Side-chain changes in a minibinder for a thioesterase-like protein

The target was a fluoroacetyl-CoA-specific thioesterase-like domain-containing protein from Actinomycetota.

Target sequence: MKSPEEVIGTVGLTVMTVRAGDTSVAMGIGDLPIVSQSHLMSLMEHAAIISMDEHLDPDESTIPISFEMITLSPASIGAELNGISRCIEVENRELTFECEVYEGERQVAAAMIKRSAVERVSFLARTAAQSLISEN

Starting binder: MTKKEKRINKRLKKGHKKFREILKQFKEHLKAAEKHGPDSLHAEYTEGVNDLRMASKIVLKKYPKSAYYKHWKKLLKKIDKLYKEFKALD

This is the structural model for those sequences.
């Protein structure tokens, strides 16, 4: 991973158009035909991942650590949503992102996301080892 | 063979295959480090190989009568060799 000075301030942008399958009612997590919290979260996480494309080593990935979100306005089927994530802090290998979702100028959601940079093969080795020895 | 023994052997078979697949990737990192020198991730690779090594030792201690005991013993020898090779480049 590049230095904190190079990583802090990086921005990722994503877009989605809300389809019927993206709604809370379609997901079974509500009874209204509005974009689900799950898809808003995915949009912002994807923007955070994109922001790091040029700042990770080829053997690195990021994993999710935490996600704190508020929904500010609903969005209906057909809405075009723009997700924006900015890296605002780097501590060791932990990245903090300030995230927002807009329909035009109207803010739909805000979040604070934490992700950690990991070396991919060593991370998979650790999870494989833990999975193998954790059964009692 | 009991139901518990069948479940243990199936898990050890899957784990053995998964460890072998991960070791192939560590071997590629070692080849690169031997050719070009260790990179900034060398310590992470070494820790990852050690995680597999420690887990393999636990498997052999916990399941000495498993149908896959000899397979795991042979695998640990390969992991031990790979670990030493990574440590030599520290």
């Amino acid at each position: 991973m590049k230095s904190p000075e190079e990583v802090i301030g990086t921005v990722g942008l994503t877009v989605m158009t809300v389809r019927a399958g993206d709604t809370s009612v379609a997901m079974g997590i509500g009874d209204l035909p509005i974009v689900s919290q799950s898809h808003l979260m995915s949009l912002m996480e994807h923007a955070a991942i994109i922001s790091m494309d040029e700042h990770l080593d080829p053997d690195e990935s990021t994993i999710p650590i935490s996600f704190e979100m508020i929904t500010l306005s609903p969005a209906s089927i057909g809405a075009e949503l723009n997700g924006i994530s900015r890296c605002i802090e780097v501590e060791n290998r932990e990245l903090t992102f300030e995230c927002e979702v807009y329909e035009g100028e109207r803010q739909v959601a805000a979040a604070m996301i934490k992700r950690s940079a990991v070396e991919r093969v060593s991370f998979l080795a650790r999870t494989a080892a833990q999975s193998l020895i954790s059964e009692n | 063979m009991t139901k518990k023994e069948k479940r243990i052997n199936k898990r050890l078979k899957k784990g053995h295959k998964k460890f072998r697949e991960i070791l192939k990737q560590f071997k590629e990192h070692l080849k690169a480090a031997e050719k070009h020198g260790p990179d900034s991730l060398h310590a992470e690779y070494t820790e990852g190989v050690n995680d597999l090594r420690m887990a393999s030792k636990i498997v052999l201690k916990k399941y000495p009568k498993s149908a896959y005991y000899k397979h795991w013993k042979k695998l640990l020898k390969k992991i031990d060799k790979l670990y030493k090779e990574f440590k030599a480049l520290d």

All structures and binding effects described here were predicted by computation, not observed in experiments.

The first candidate, K18I+F19W+K62G, appeared to compromise predicted binding. The binder's Phe19 had rested against target Ala128, Ala129 and Leu132, while both lysines only grazed the target. Tryptophan may have been too large for that patch, but no reliable complex emerged to show it. The starting design remained the current lead.

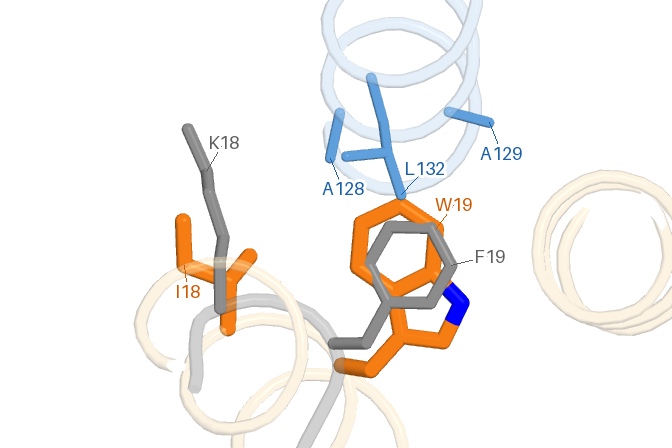
F19W and K18I beside target Ala128, Ala129 and Leu132, with old side chains in gray, new ones in orange and target residues in blue. In every panel, a dashed line is a polar contact in that particular model; the text counts only contacts that most of the models share.

With L41H+K84A, predicted binding rose sharply, and this candidate became the current lead. At the start of the binder's second helix, Leu41 had simply leaned on target Glu119. Histidine kept that contact, reached Glu60 and hydrogen-bonded to Asp57, plausibly a better match for such acidic surroundings. Position 84 had no lasting target contact in either form.

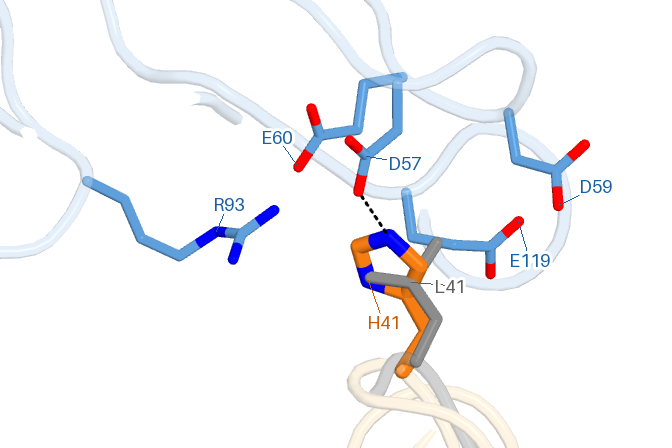
L41H among target Asp57, Glu60 and Glu119.

H41L+K70D was expected to weaken binding greatly. The restored leucine still touched target Glu60 and Glu119 but could not hydrogen-bond to Asp57. Binder position 70 lay outside the interface, so the result pointed to the histidine's polar contact, although an indirect effect of Asp70 remained possible.

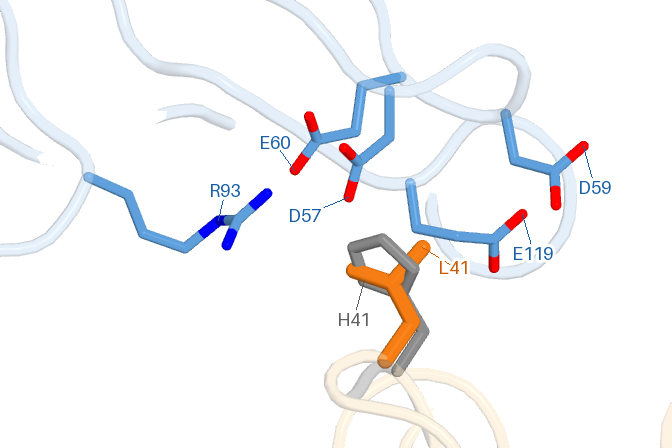
H41L near target Asp57, Glu60 and Glu119.

The R7Y+R11Q+H41N change seemed to hurt in the model. Binder Asn41 hydrogen-bonded to target Asp59 and Arg93 instead of Asp57. In the first helix, Gln11 lost the arginine's bonds to the backbone of target Glu135 and Asn136, and Tyr7 gave up a faint contact. The new hydrogen bonds apparently did not compensate.

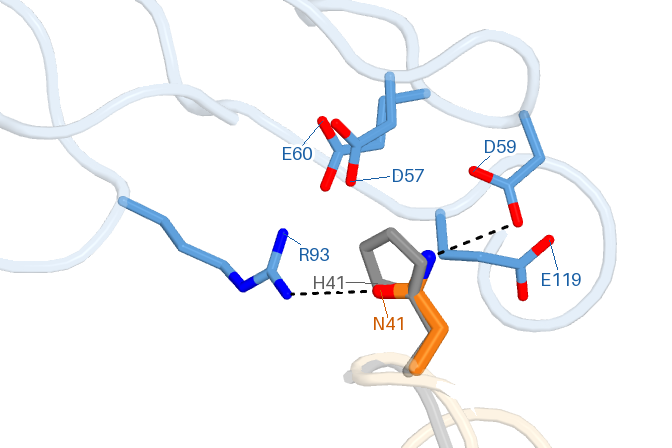
H41N among target Asp57, Asp59, Arg93 and Glu119.

In the prediction, R11I+I58V appeared to be neutral, and the current lead was kept. Binder Ile11 still lay against target Glu135, without the arginine's backbone bonds, which suggested that these were dispensable. The shorter Val58 nearly lost target Ile133, but the binder's Ala55 picked up that contact.

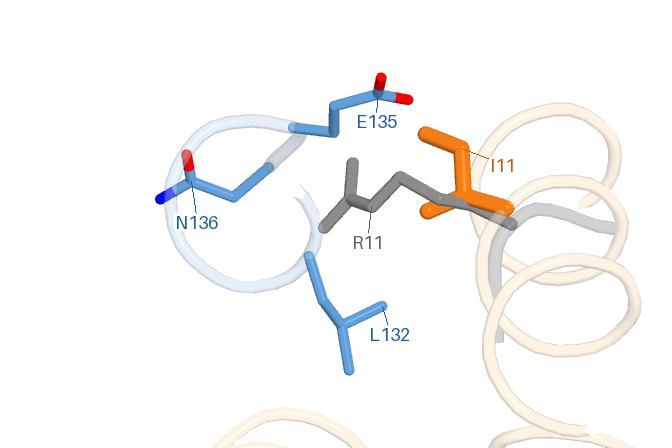
R11I beside target Leu132, Glu135 and Asn136.

L52F+A55L sent predicted binding far below the current lead, with no dependable bound arrangement. In the binder's second helix, Leu52 and Ala55 had met target Ala125 and Ala129. Alanines let helices approach closely, so enlarging both partners may have pushed the surfaces apart.

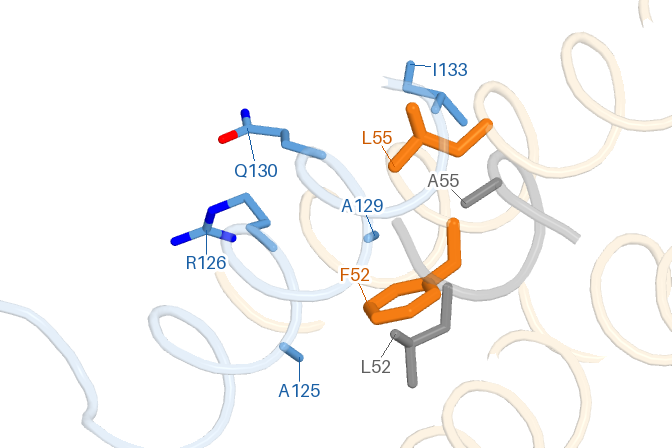
A55L and L52F facing target Ala125 and Ala129.

G15I+L52D+K62R was expected to weaken binding severely, and the model could not place the binder with confidence. Aspartate put a charge where Leu52 had covered target Ala125, a probable burial penalty. Isoleucine added bulk where Gly15 skimmed target Leu132. Lys62 had only brushed target Ile133 and Glu135, and its replacement could not be judged separately.

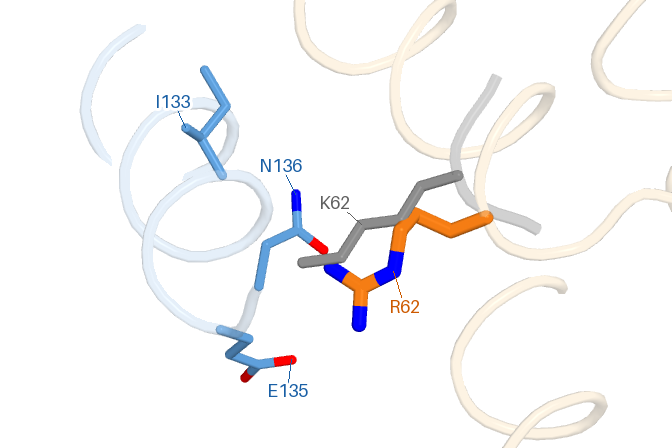
K62R near target Ile133, Glu135 and Asn136.

The F26I+G48N change seemed to hurt badly, leaving the predicted complex uncertain. The binder's Phe26 had spanned target Val121, Ser122 and Ala125, with Gly48 close to the latter two. Isoleucine probably covered less of this surface, while asparagine may have crowded the space that glycine left open.

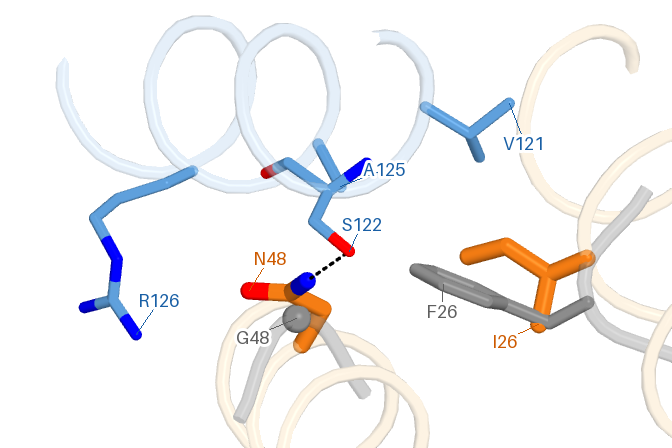
F26I and G48N opposite target Val121, Ser122 and Ala125.

S40K+E44D+H71Y appeared to boost predicted binding and became the current lead. In the binder loop before the second helix, Ser40 had scarcely reached target Asp57. Lysine formed a salt bridge with it and a hydrogen bond to the backbone of target Met1. Asp44 kept the glutamate's bridge to target Arg93 but lost a backbone hydrogen bond with Ser122, and position 71 stayed clear of the target. Lys40 was the likeliest contributor, though it was never tested alone.

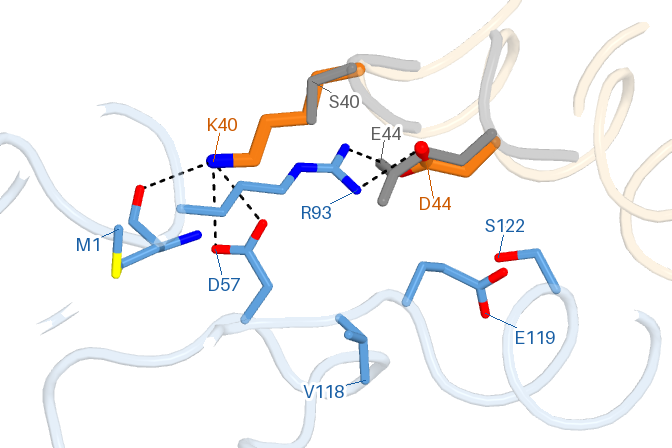
E44D and S40K with target Met1, Asp57, Arg93 and Ser122.

With D44E+D51L, predicted binding fell below the current lead. Binder Glu44 held target Arg93 and regained the Ser122 bond, but no longer rested on Glu119. Leu51 still touched target Arg126 but lacked the aspartate's salt bridge, suggesting that this site preferred charge to hydrophobic contact alone.

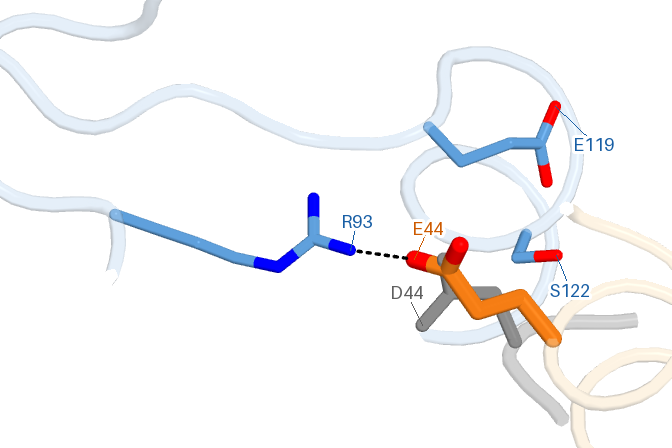
D44E beside target Arg93, Glu119 and Ser122.

Y45R+K62R was expected to improve binding, and it became the current lead. Binder Tyr45 had hydrogen-bonded to target Asp59 and lain against Glu119, whereas arginine formed salt bridges with both acids. Farther along the second helix, Arg62 replaced the lysine's glancing contacts with a hydrogen bond to the backbone of target Ile133. Either mutation could have supplied the gain.

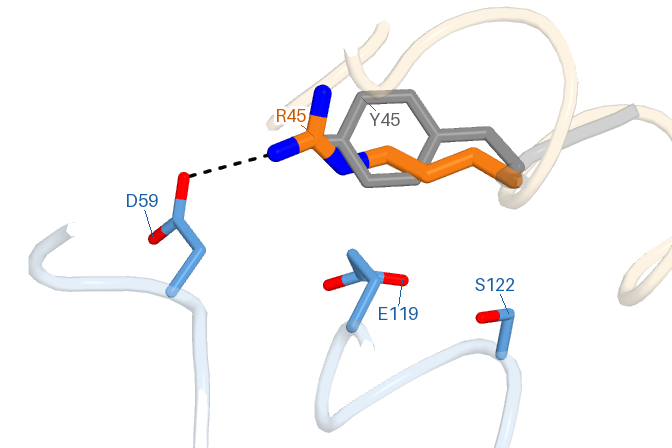
Y45R with target Asp59 and Glu119.

The L12F+A55I change seemed to hurt predicted binding. Binder Ile55 reached beyond target Ala129 to Leu132 and Ile133, while Phe12 lost the leucine's slight touch on Leu132. Elsewhere, binder Arg11 lost a salt bridge to target Glu135, and Arg62 lost its backbone bond. The extra bulk may have displaced this end of the interface.

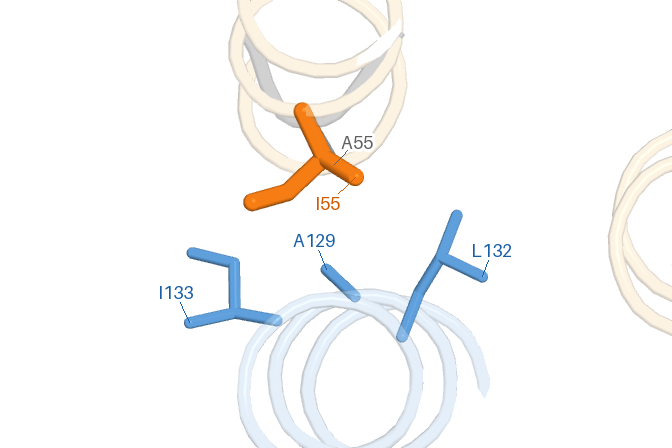
A55I facing target Ala129, Leu132 and Ile133.

F19D+D44W appeared to compromise binding heavily, and no convincing complex was predicted. Binder Asp19 brought a charge to the nonpolar patch of target Ala128, Ala129 and Leu132, while Trp44 removed the acid that had paired with target Arg93. Each was a plausible mismatch.

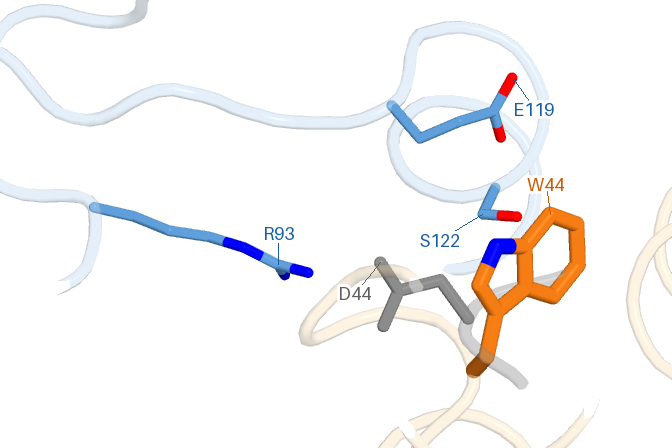
D44W near target Arg93, Glu119 and Ser122.

Q25W+R45S lowered predicted binding relative to the current lead. Binder Trp25 merely contacted target Val121, as glutamine had. Ser45, short and uncharged, lost the salt bridges to target Asp59 and Glu119, the more evident explanation for the decline.

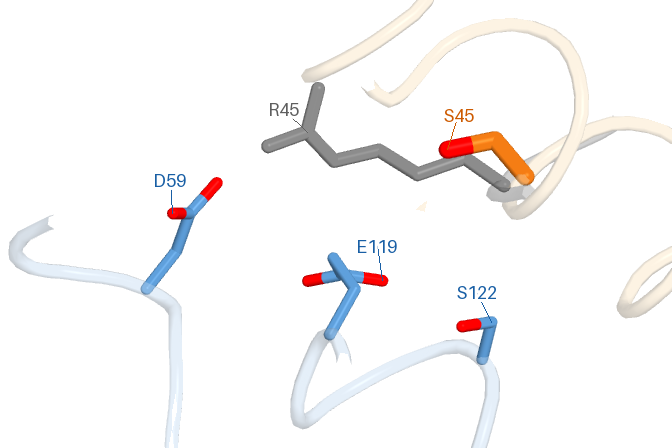
R45S beside target Asp59, Glu119 and Ser122.

L12Q+R62Y was expected to weaken binding greatly. Binder Leu12 had only brushed target Leu132, and Arg62 had bonded to the backbone of target Ile133. Those modest contacts did not readily explain so large a loss, and the candidate gave no trustworthy complex to inspect.

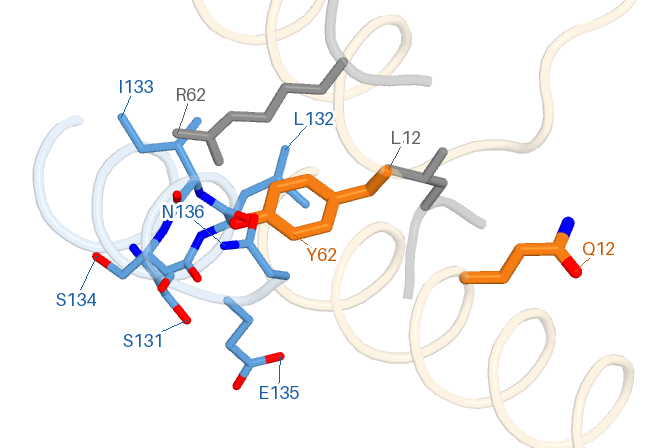
R62Y and L12Q, laid onto the earlier design's pose, near target Leu132 and Ile133.

The F19M+I22A+R62L change seemed to do great harm, again leaving the binder's modelled position unresolved. It removed the Phe19 ring from target Ala128, Ala129 and Leu132, shortened the side chain covering Ala125, and took away the hydrogen-bond donor facing Ile133. Thinner hydrophobic packing along the binder's first helix probably contributed.

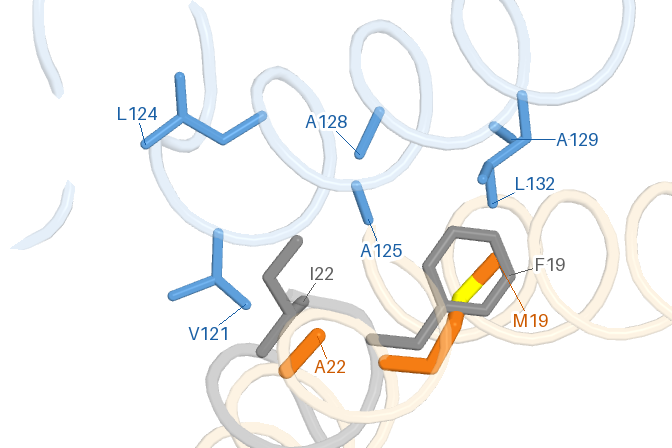
F19M and I22A opposite target Ala125, Ala128, Ala129 and Leu132.

H29F+D39E+A55L appeared to compromise predicted binding severely. Binder Phe29 settled against target Val121, which histidine had only grazed, and Glu39 preserved a like-charge approach to target Asp59. Leu55 added target Ile133 to its Ala129 contact. The contacts did not account for the drop, though position 55 had again been enlarged.

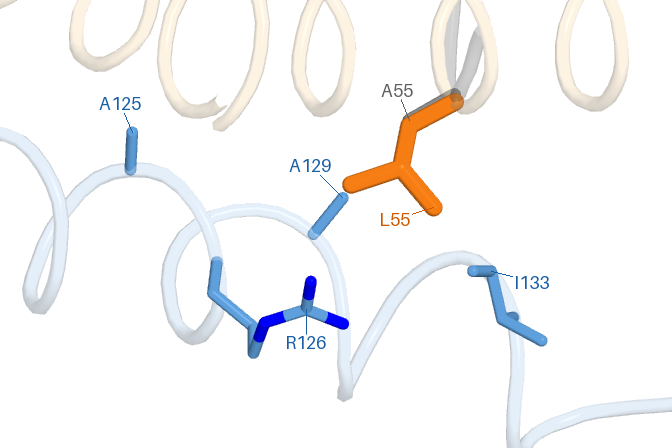
A55L with target Ala129 and Ile133.

With H29M+A55I, predicted binding fell far below the current lead. Binder Met29 gained contact with target Val121, and Ile55 again spread over Ala129, Leu132 and Ile133. Meanwhile, binder Ile58 and Arg62 lost their hold on target Ile133, and Asp51 no longer lay against Arg126. This suggested that Ile55 wedged its neighbors away, although Met29 could have shared responsibility.

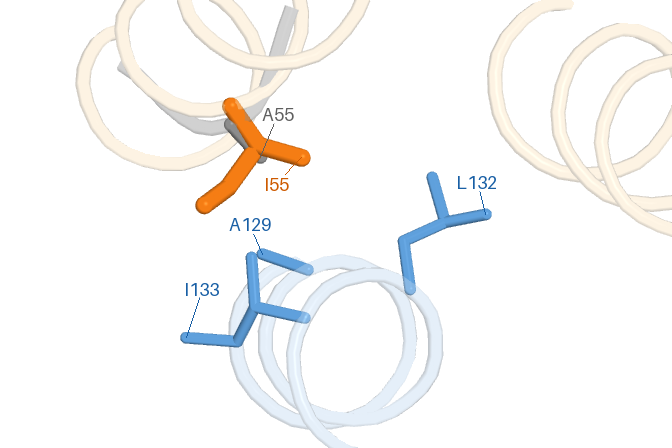
A55I against target Ala129, Leu132 and Ile133.

The best design overall was the Y45R+K62R candidate, which carried S40K+L41H+E44D+Y45R+K62R+H71Y+K84A relative to the start. It was predicted to bind far better than the starting binder, through a confidently modelled interface.

Final binder: MTKKEKRINKRLKKGHKKFREILKQFKEHLKAAEKHGPDKHHADRTEGVNDLRMASKIVLKRYPKSAYYKYWKKLLKKIDKLYAEFKALD

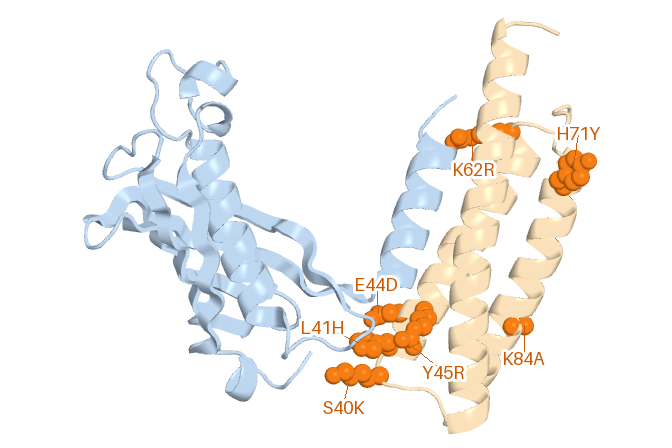
The final complex, with the target in pale blue, the binder in pale orange and side chains that differ from the start as orange spheres.

The predictions favored a close hydrophobic fit along the target helix from Val121 to Ile133, supplied by binder Phe19, Ile22, Phe26, Leu52, Ala55, Ile58, Val59 and Trp72. Beside it, they favored complementary polar groups: binder Lys40 and His41 for target Asp57, Arg45 for Asp59 and Glu119, and acids at 44 and 51 for Arg93 and Arg126. Binder Arg62 suited the backbone of target Ile133, while position 11 appeared more tolerant.

Candidates fared worse in the model when they enlarged binder Ala55 or Gly48, replaced Phe19, Phe26 or Leu52, or removed the polar partners at 41, 44, 45 or 51. Because mutations always came in groups, these individual preferences remained inferences. Overall, the predictions favored matching the target's charges at the edge of the interface while leaving its tightly fitted center undisturbed.